RimM is a ribosome maturation factor, here from Mycoplasma, and the sequence shown may be a single domain of it.

Target: MNANLIKIGVIVNTFSIKGQVKVILNSDIVIDDLNKINTFFIETNDNFQVLRIQEINLNKNYLIVKFLNLNNINDVIKFKNKEIYCLKNQNITQLVSLINFKFTSFKTNGIIIDYMNNSYQQLIKVKSEDLKEFWVPLVDVFIKEIDYENQIIIAKNVEGLK

Starting minibinder: MPKYIVVIRIDDPDGEETETEIEVSSEDEMLELLEEAIGRLAEDSTATITFTLTPDEPHKHILYLDDEGDLFIKFKEVKKR

The site centres on an exposed strand of RimM, Phe48 to Val50, which pairs with the binder's fifth strand. The binder's first helix lies across neighbouring target residues, including Phe41, Arg52 and Leu87. All structures and effects here are computed, and none has been confirmed by experiment.

Every swap is in the binder, and each candidate is compared with the baseline, the best design up to that point.

## Candidate 1

Gly39Ala changes a helix residue that grazes target Arg52. On the pairing strand, Asp70Glu lengthens a side chain near target Gln49 and Lys78, and Phe72Thr removes a ring resting on Gln49. Computed binding goes down sharply. No reliable pose emerges, and the three effects cannot be separated.

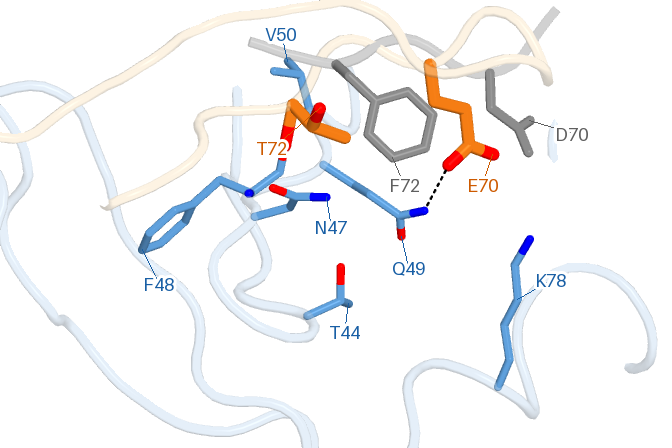
Phe72Thr and Asp70Glu near Gln49 and Lys78, with old side chains gray, new ones orange and target residues blue. These views use one predicted model apiece and draw its polar contacts as dashes; the description keeps to bonds found in a majority of the models.

## Candidate 2

Leu71Ile alters a residue that packs against target Val50 and shares a backbone hydrogen bond with it. Phe72Thr again removes the ring from target Gln49. Computed binding falls steeply, leaving the placement uncertain. The swap shared with candidate 1 casts suspicion on position 72.

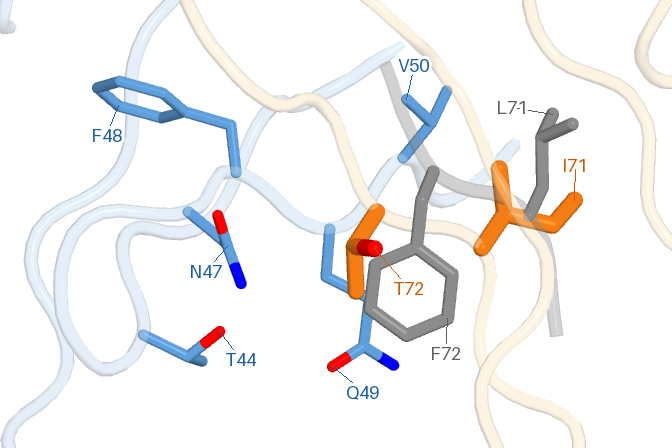
Phe72Thr and Leu71Ile beside target Gln49 and Val50.

## Candidate 3

Lys3Arg modifies a salt bridge to target Glu149. Glu27Ser and Asp70Ile remove acids that brush target Ala3 and Asn4, and Gln49 and Lys78, respectively. The result is a large drop in computed binding. Without a dependable pose, the cause stays open.

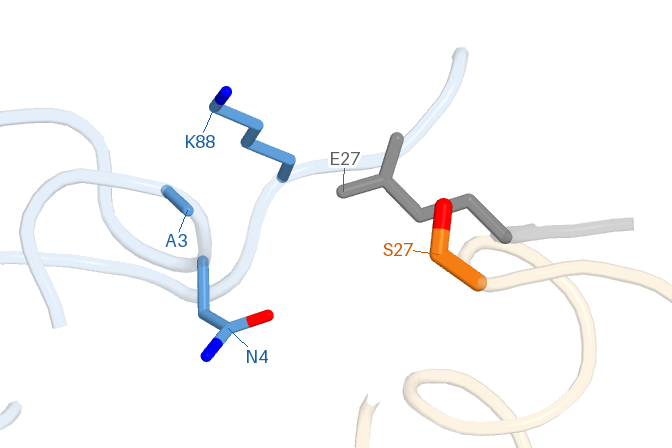
Glu27Ser, laid onto the baseline pose, near target Ala3, Asn4 and Lys88.

## Candidate 4

Leu31Phe enlarges a helix residue touching target Asn4 and Lys88. Tyr64Arg replaces a hydrogen-bond partner of target Asn47, and Phe72Ser takes the ring off Gln49. Computed binding goes far down, and the binder finds no settled position. Losing Phe72 may again contribute.

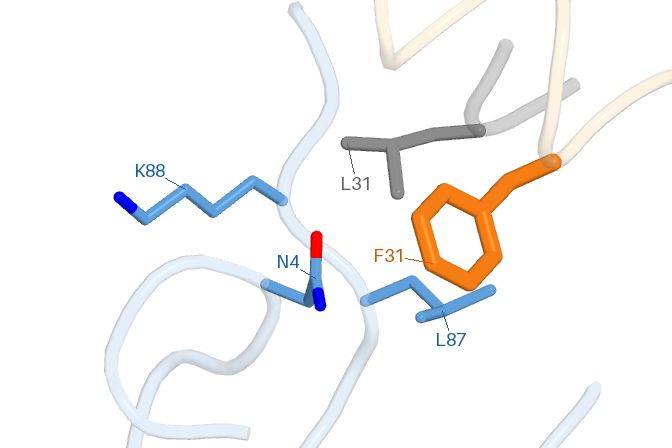
Leu31Phe, laid onto the baseline pose, with target Asn4, Leu87 and Lys88.

## Candidate 5

Gly39Ala, near target Arg52, joins two strand swaps. Ile73Met changes a residue lying on target Phe41 and Val50, with a backbone bond to Phe48. Phe75Ile shrinks one touching target Asn4, Leu5, Phe48 and Leu87.

Computed binding goes up, and all three enter the baseline. Met73 keeps the backbone bond and reaches target Leu5 and Phe41, while Ile75 meets Asn2 and Phe48. Ala39 still only grazes Arg52, and binder Asp28 loses its hydrogen bond to target Gln90. Flexible methionine may fill space the ring vacates, and alanine may steady the helix, but no swap is isolated.

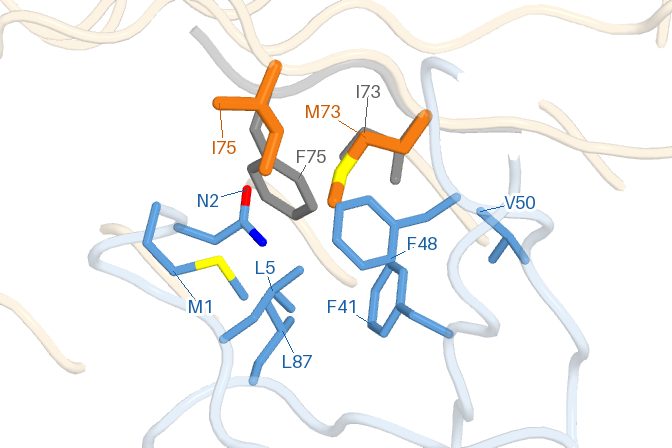
Phe75Ile and Ile73Met among target Asn2, Leu5, Phe41 and Phe48.

## Candidate 6

Leu31Tyr puts a polar ring where leucine touches target Asn4. Computed binding is essentially unchanged, so leucine stays. Tyrosine hydrogen-bonds to Asn4 and also reaches target Leu87 and Lys88, and binder Asp28 regains Gln90. The added contacts bring no evident gain.

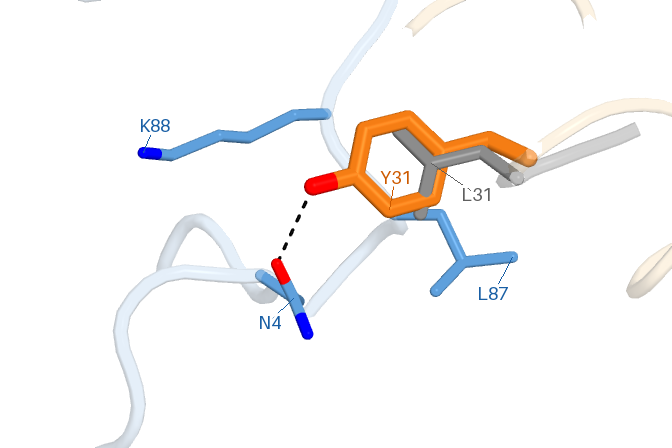
Leu31Tyr beside target Asn4, Leu87 and Lys88.

## Candidate 7

Phe72Leu, Lys74Asp and Ile75Asn rework the pairing strand. Phe72 touches target Asn47 and Gln49, Lys74 touches Asn47, and Ile75 meets Asn2 and Phe48. Computed binding drops heavily, with no trustworthy pose. Aspartate and asparagine are poor strand formers, which may weaken the pairing.

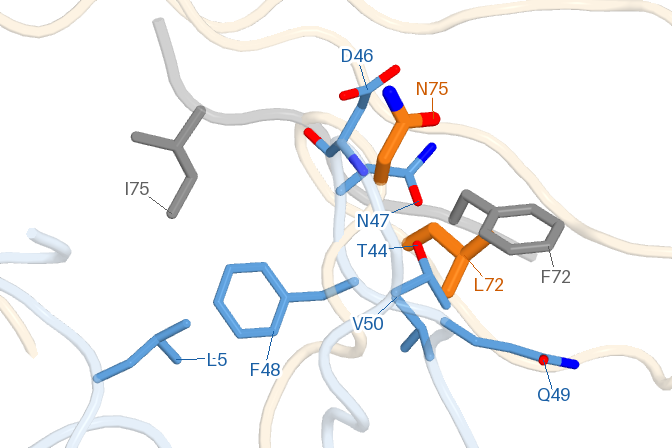
Phe72Leu and Ile75Asn, laid onto the baseline pose, along target Asn47, Phe48 and Gln49.

## Candidate 8

His59Gln changes a residue with no steady contact, His61Phe removes a hydrogen bond to target Asn4, and Leu71Ile revisits the partner of target Val50.

Computed binding rises, and the baseline adopts all three. Gln59 hydrogen-bonds to target Asn2, while Phe61 only skims Asn2 and Asn4. Ile71 keeps its hold on Val50 and adds Arg52. Binder Asp28 and Glu35 gain hydrogen bonds to target Gln90 and Asn38. Isoleucine's branched side chain suits a strand, though the credit cannot be divided. Its acceptance here points further toward Phe72Thr as the trouble in candidate 2.

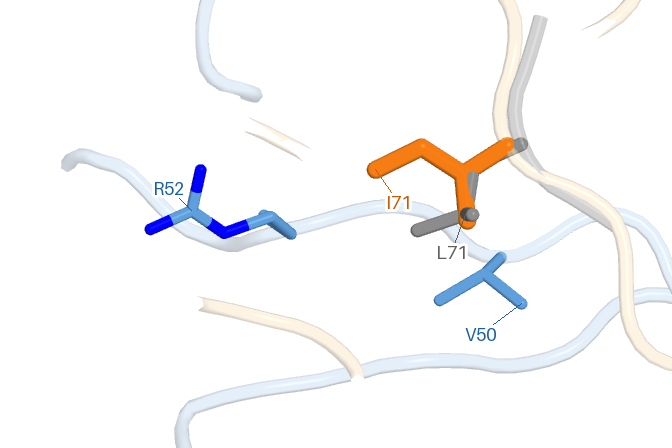
Leu71Ile against target Val50 and Arg52.

## Candidate 9

Glu35Lys reverses the charge of a helix residue that hydrogen-bonds to target Asn38 and leans on Leu87. This one swap sends computed binding sharply down and leaves no credible pose. Lysine cannot accept hydrogen bonds as glutamate does, and nearby target Arg52 may repel it.

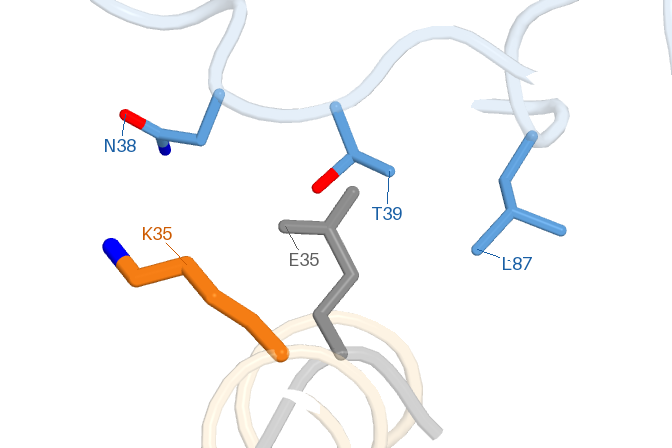
Glu35Lys near target Asn38, Thr39 and Leu87.

## Candidate 10

Met73Gln places an amide where methionine packs against target Phe41 and bonds through its backbone to Phe48. Computed binding plunges, and the pose becomes uncertain. The two side chains are similar in size, so burying a polar group against this hydrophobic patch is the likely cost.

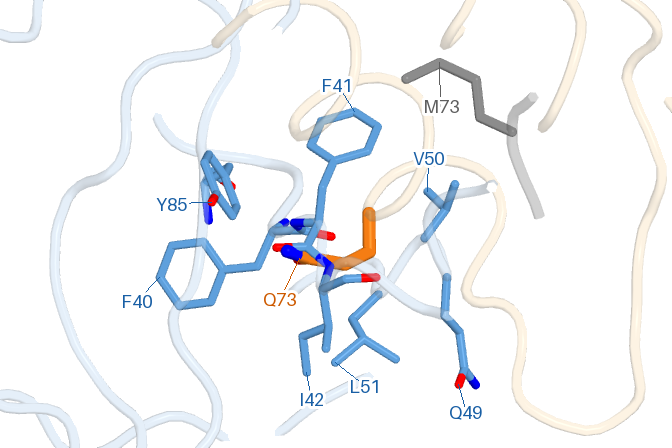
Met73Gln, laid onto the baseline pose, near target Phe41 and Val50.

## Candidate 11

Ile71Lys puts a charge on the residue touching target Val50 and Arg52, while Phe72Thr removes the ring from Gln49. Computed binding goes down by a wide margin. Lys71 keeps the backbone bond but loses both packing contacts, and Thr72 touches target Asn47 instead. Strand pairing apparently needs side-chain support.

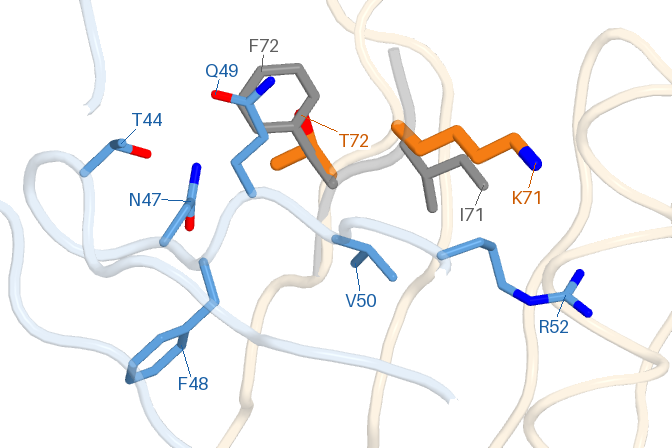
Ile71Lys and Phe72Thr with target Asn47, Gln49, Val50 and Arg52.

## Candidate 12

Glu35Gln neutralizes the partner of target Asn38 and Leu87. Ala42Val enlarges a residue against target Arg52, and Phe61Tyr adds a hydroxyl near Asn2 and Asn4. Computed binding declines. Tyr61 hydrogen-bonds to Asn4, but Gln35 makes only glancing contact and Val42 loses Arg52. The helix's looser grip probably outweighs the new bond.

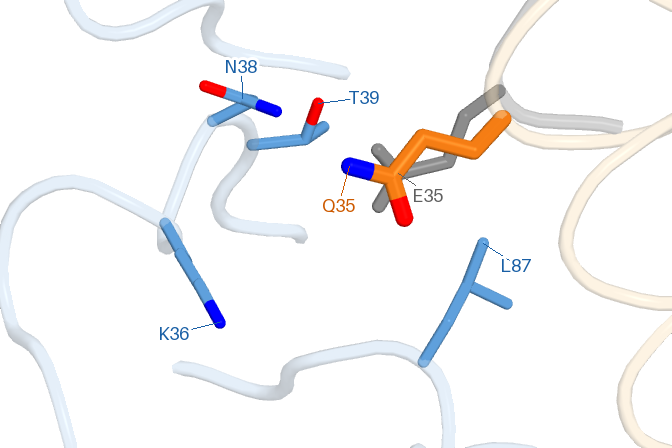
Glu35Gln near target Asn38, Thr39 and Leu87.

## Candidate 13

Thr54Lys alters a loop residue with no steady contact, and Phe72Thr replaces the ring on target Gln49. Computed binding goes down. Lys54 also stays clear of RimM, while Thr72 trades Gln49 for Asn47 and contacts shift along the binder's helix. This is the clearest hint that Phe72 matters, though the loop swap could contribute.

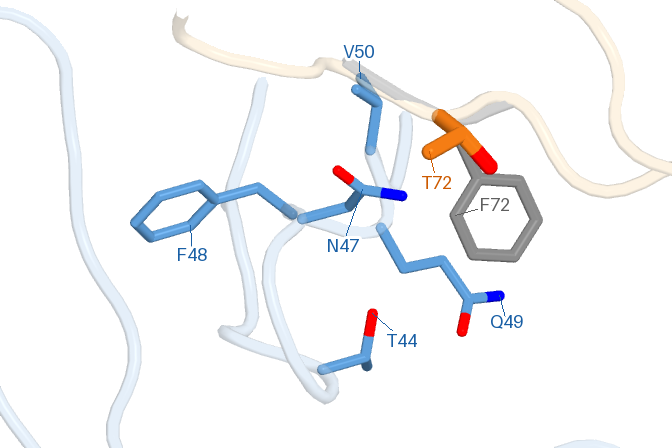
Phe72Thr beside target Asn47 and Gln49.

## Candidate 14

Asp28Glu lengthens the hydrogen-bond partner of target Gln90. Phe72Ser strips the ring from Gln49, and Ile75Pro replaces a contact with Asn2 and Phe48. A steep fall in computed binding follows, with no convincing pose. Proline lacks a backbone NH and may distort the strand, compounding the ring's loss.

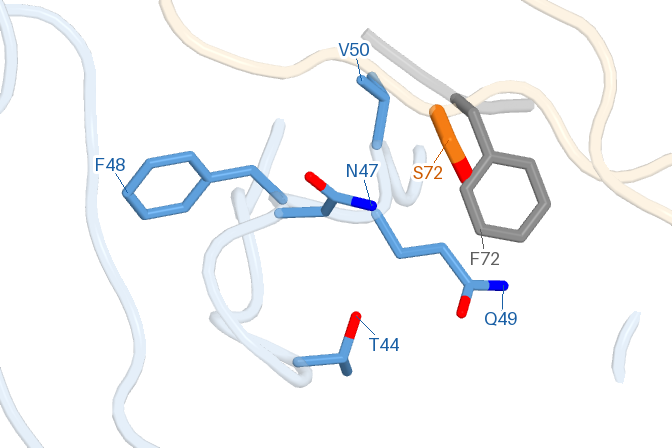
Phe72Ser beside target Asn47, Phe48 and Gln49.

## Candidate 15

Leu31Val shortens the helix residue touching target Asn4 and Lys88. Computed binding goes up, and valine joins the baseline. Val31 rests on target Leu87. Binder Glu27 now meets Lys88, Asp28 bonds to the backbone of Gln90, and Glu35 gains Thr39 while leaving Leu87. Binder Gln59 loses its bond to Asn2. Since tyrosine was tolerated, relief of crowding is an unlikely explanation; valine may instead let the helix settle differently.

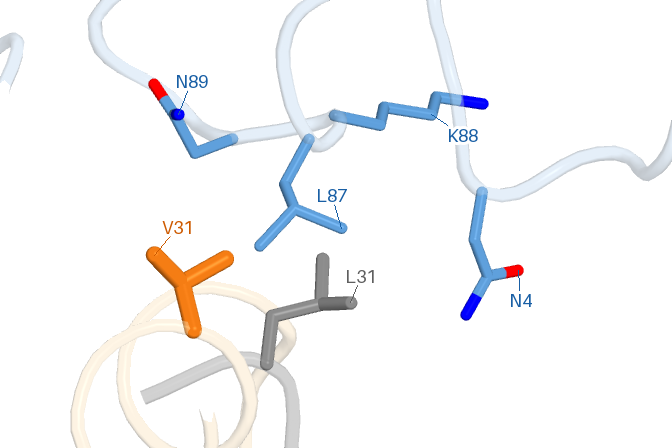
Leu31Val with target Asn4, Leu87 and Lys88.

## Candidate 16

Asp28Glu extends the residue bonded to the backbone of target Gln90, Ala42Leu adds bulk near Arg52, and Phe72Leu changes the contact with Gln49. Down goes computed binding, and steeply, with no reliable placement. Leucine may be a poor substitute for a flat ring, but either helix swap could be responsible.

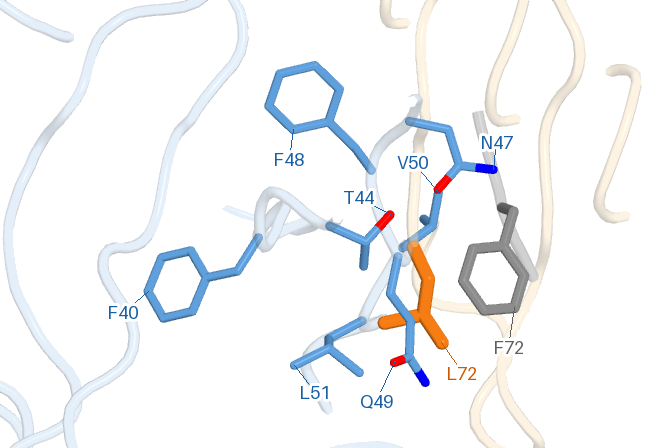
Phe72Leu, laid onto the baseline pose, near target Asn47 and Gln49.

## Candidate 17

Leu34Ile reshapes a helix residue lying on target Leu87, and Lys60Gln neutralizes one with no steady contact. Computed binding rises, so both are carried forward. Ile34 still rests on Leu87, and Gln60 remains out of contact. Binder Pro2 gains target Glu149, while binder Asp70 loses a salt bridge to target Lys78. These small shifts do not explain the gain.

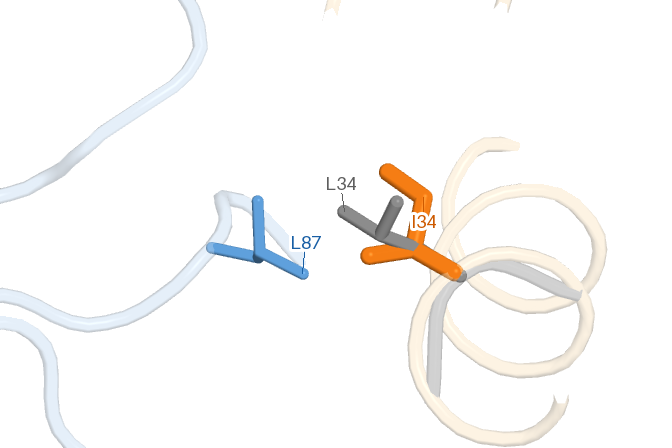
Leu34Ile against target Leu87.

## Candidate 18

Glu35Pro removes hydrogen bonds to target Asn38 and Thr39, and Phe72Tyr adds a hydroxyl to the ring on Gln49. Computed binding goes down sharply. Tyr72 keeps Gln49, but Pro35 touches only Leu87, and binder Glu27 and Asp28 lose contacts with target Lys88 and Gln90. Proline, which disrupts helices, is the likelier cause.

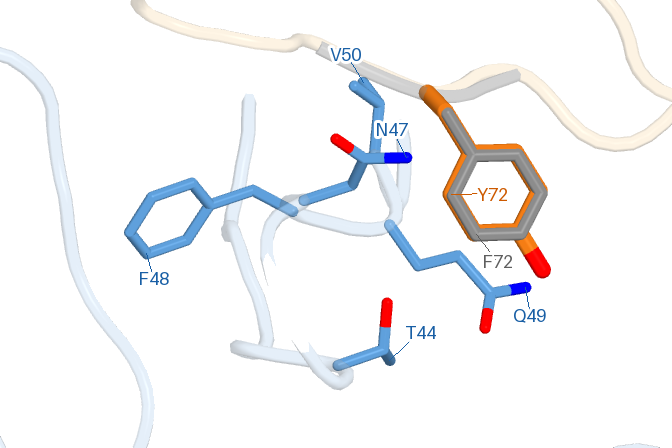
Phe72Tyr beside target Asn47 and Gln49.

## What RimM asks of a binder

The best design is candidate 17, which also carries the swaps from candidates 5, 8 and 15. Its computed binding is far above the starting design's, and its interface is predicted with confidence.

Final minibinder: MPKYIVVIRIDDPDGEETETEIEVSSEDEMVELIEEAIARLAEDSTATITFTLTPDEPQQFILYLDDEGDIFMKIKEVKKR

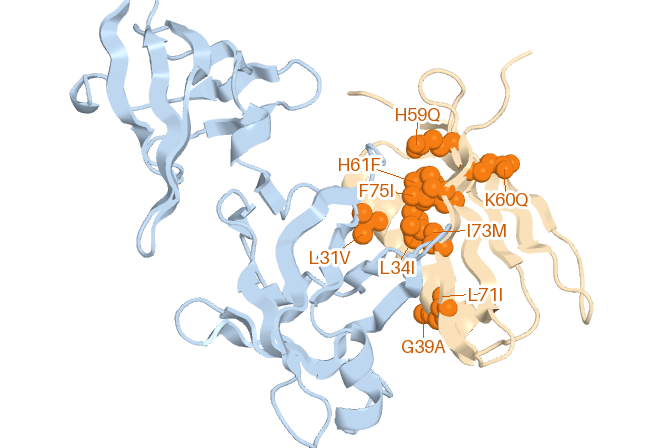
The final complex, with RimM pale blue, the binder pale orange and side chains changed from the start as orange spheres.

The predictions favor a binder strand whose positions 71 and 73 form backbone bonds to target Val50 and Phe48, backed by hydrophobic side chains: Ile71 on Val50, Met73 on Leu5 and Phe41, and Ile75 on Asn2 and Leu5. They also favor Phe72 over target Gln49. Every candidate replacing it fares worse, although it is never changed alone.

On the helix, the predictions favor compact Val31 and Ile34 against target Leu87, with Ile38 and small Ala42 by Arg52. Acids complete the edge: binder Glu27 pairs with target Lys88, Asp28 with the backbone of Gln90, and Glu35 with Asn38 and Thr39.

The clearest things to avoid are a positive charge at binder position 35 and a polar side chain at 73. Combined swaps also argue, less firmly, against lysine at 71 and proline in the contacting helix or strand.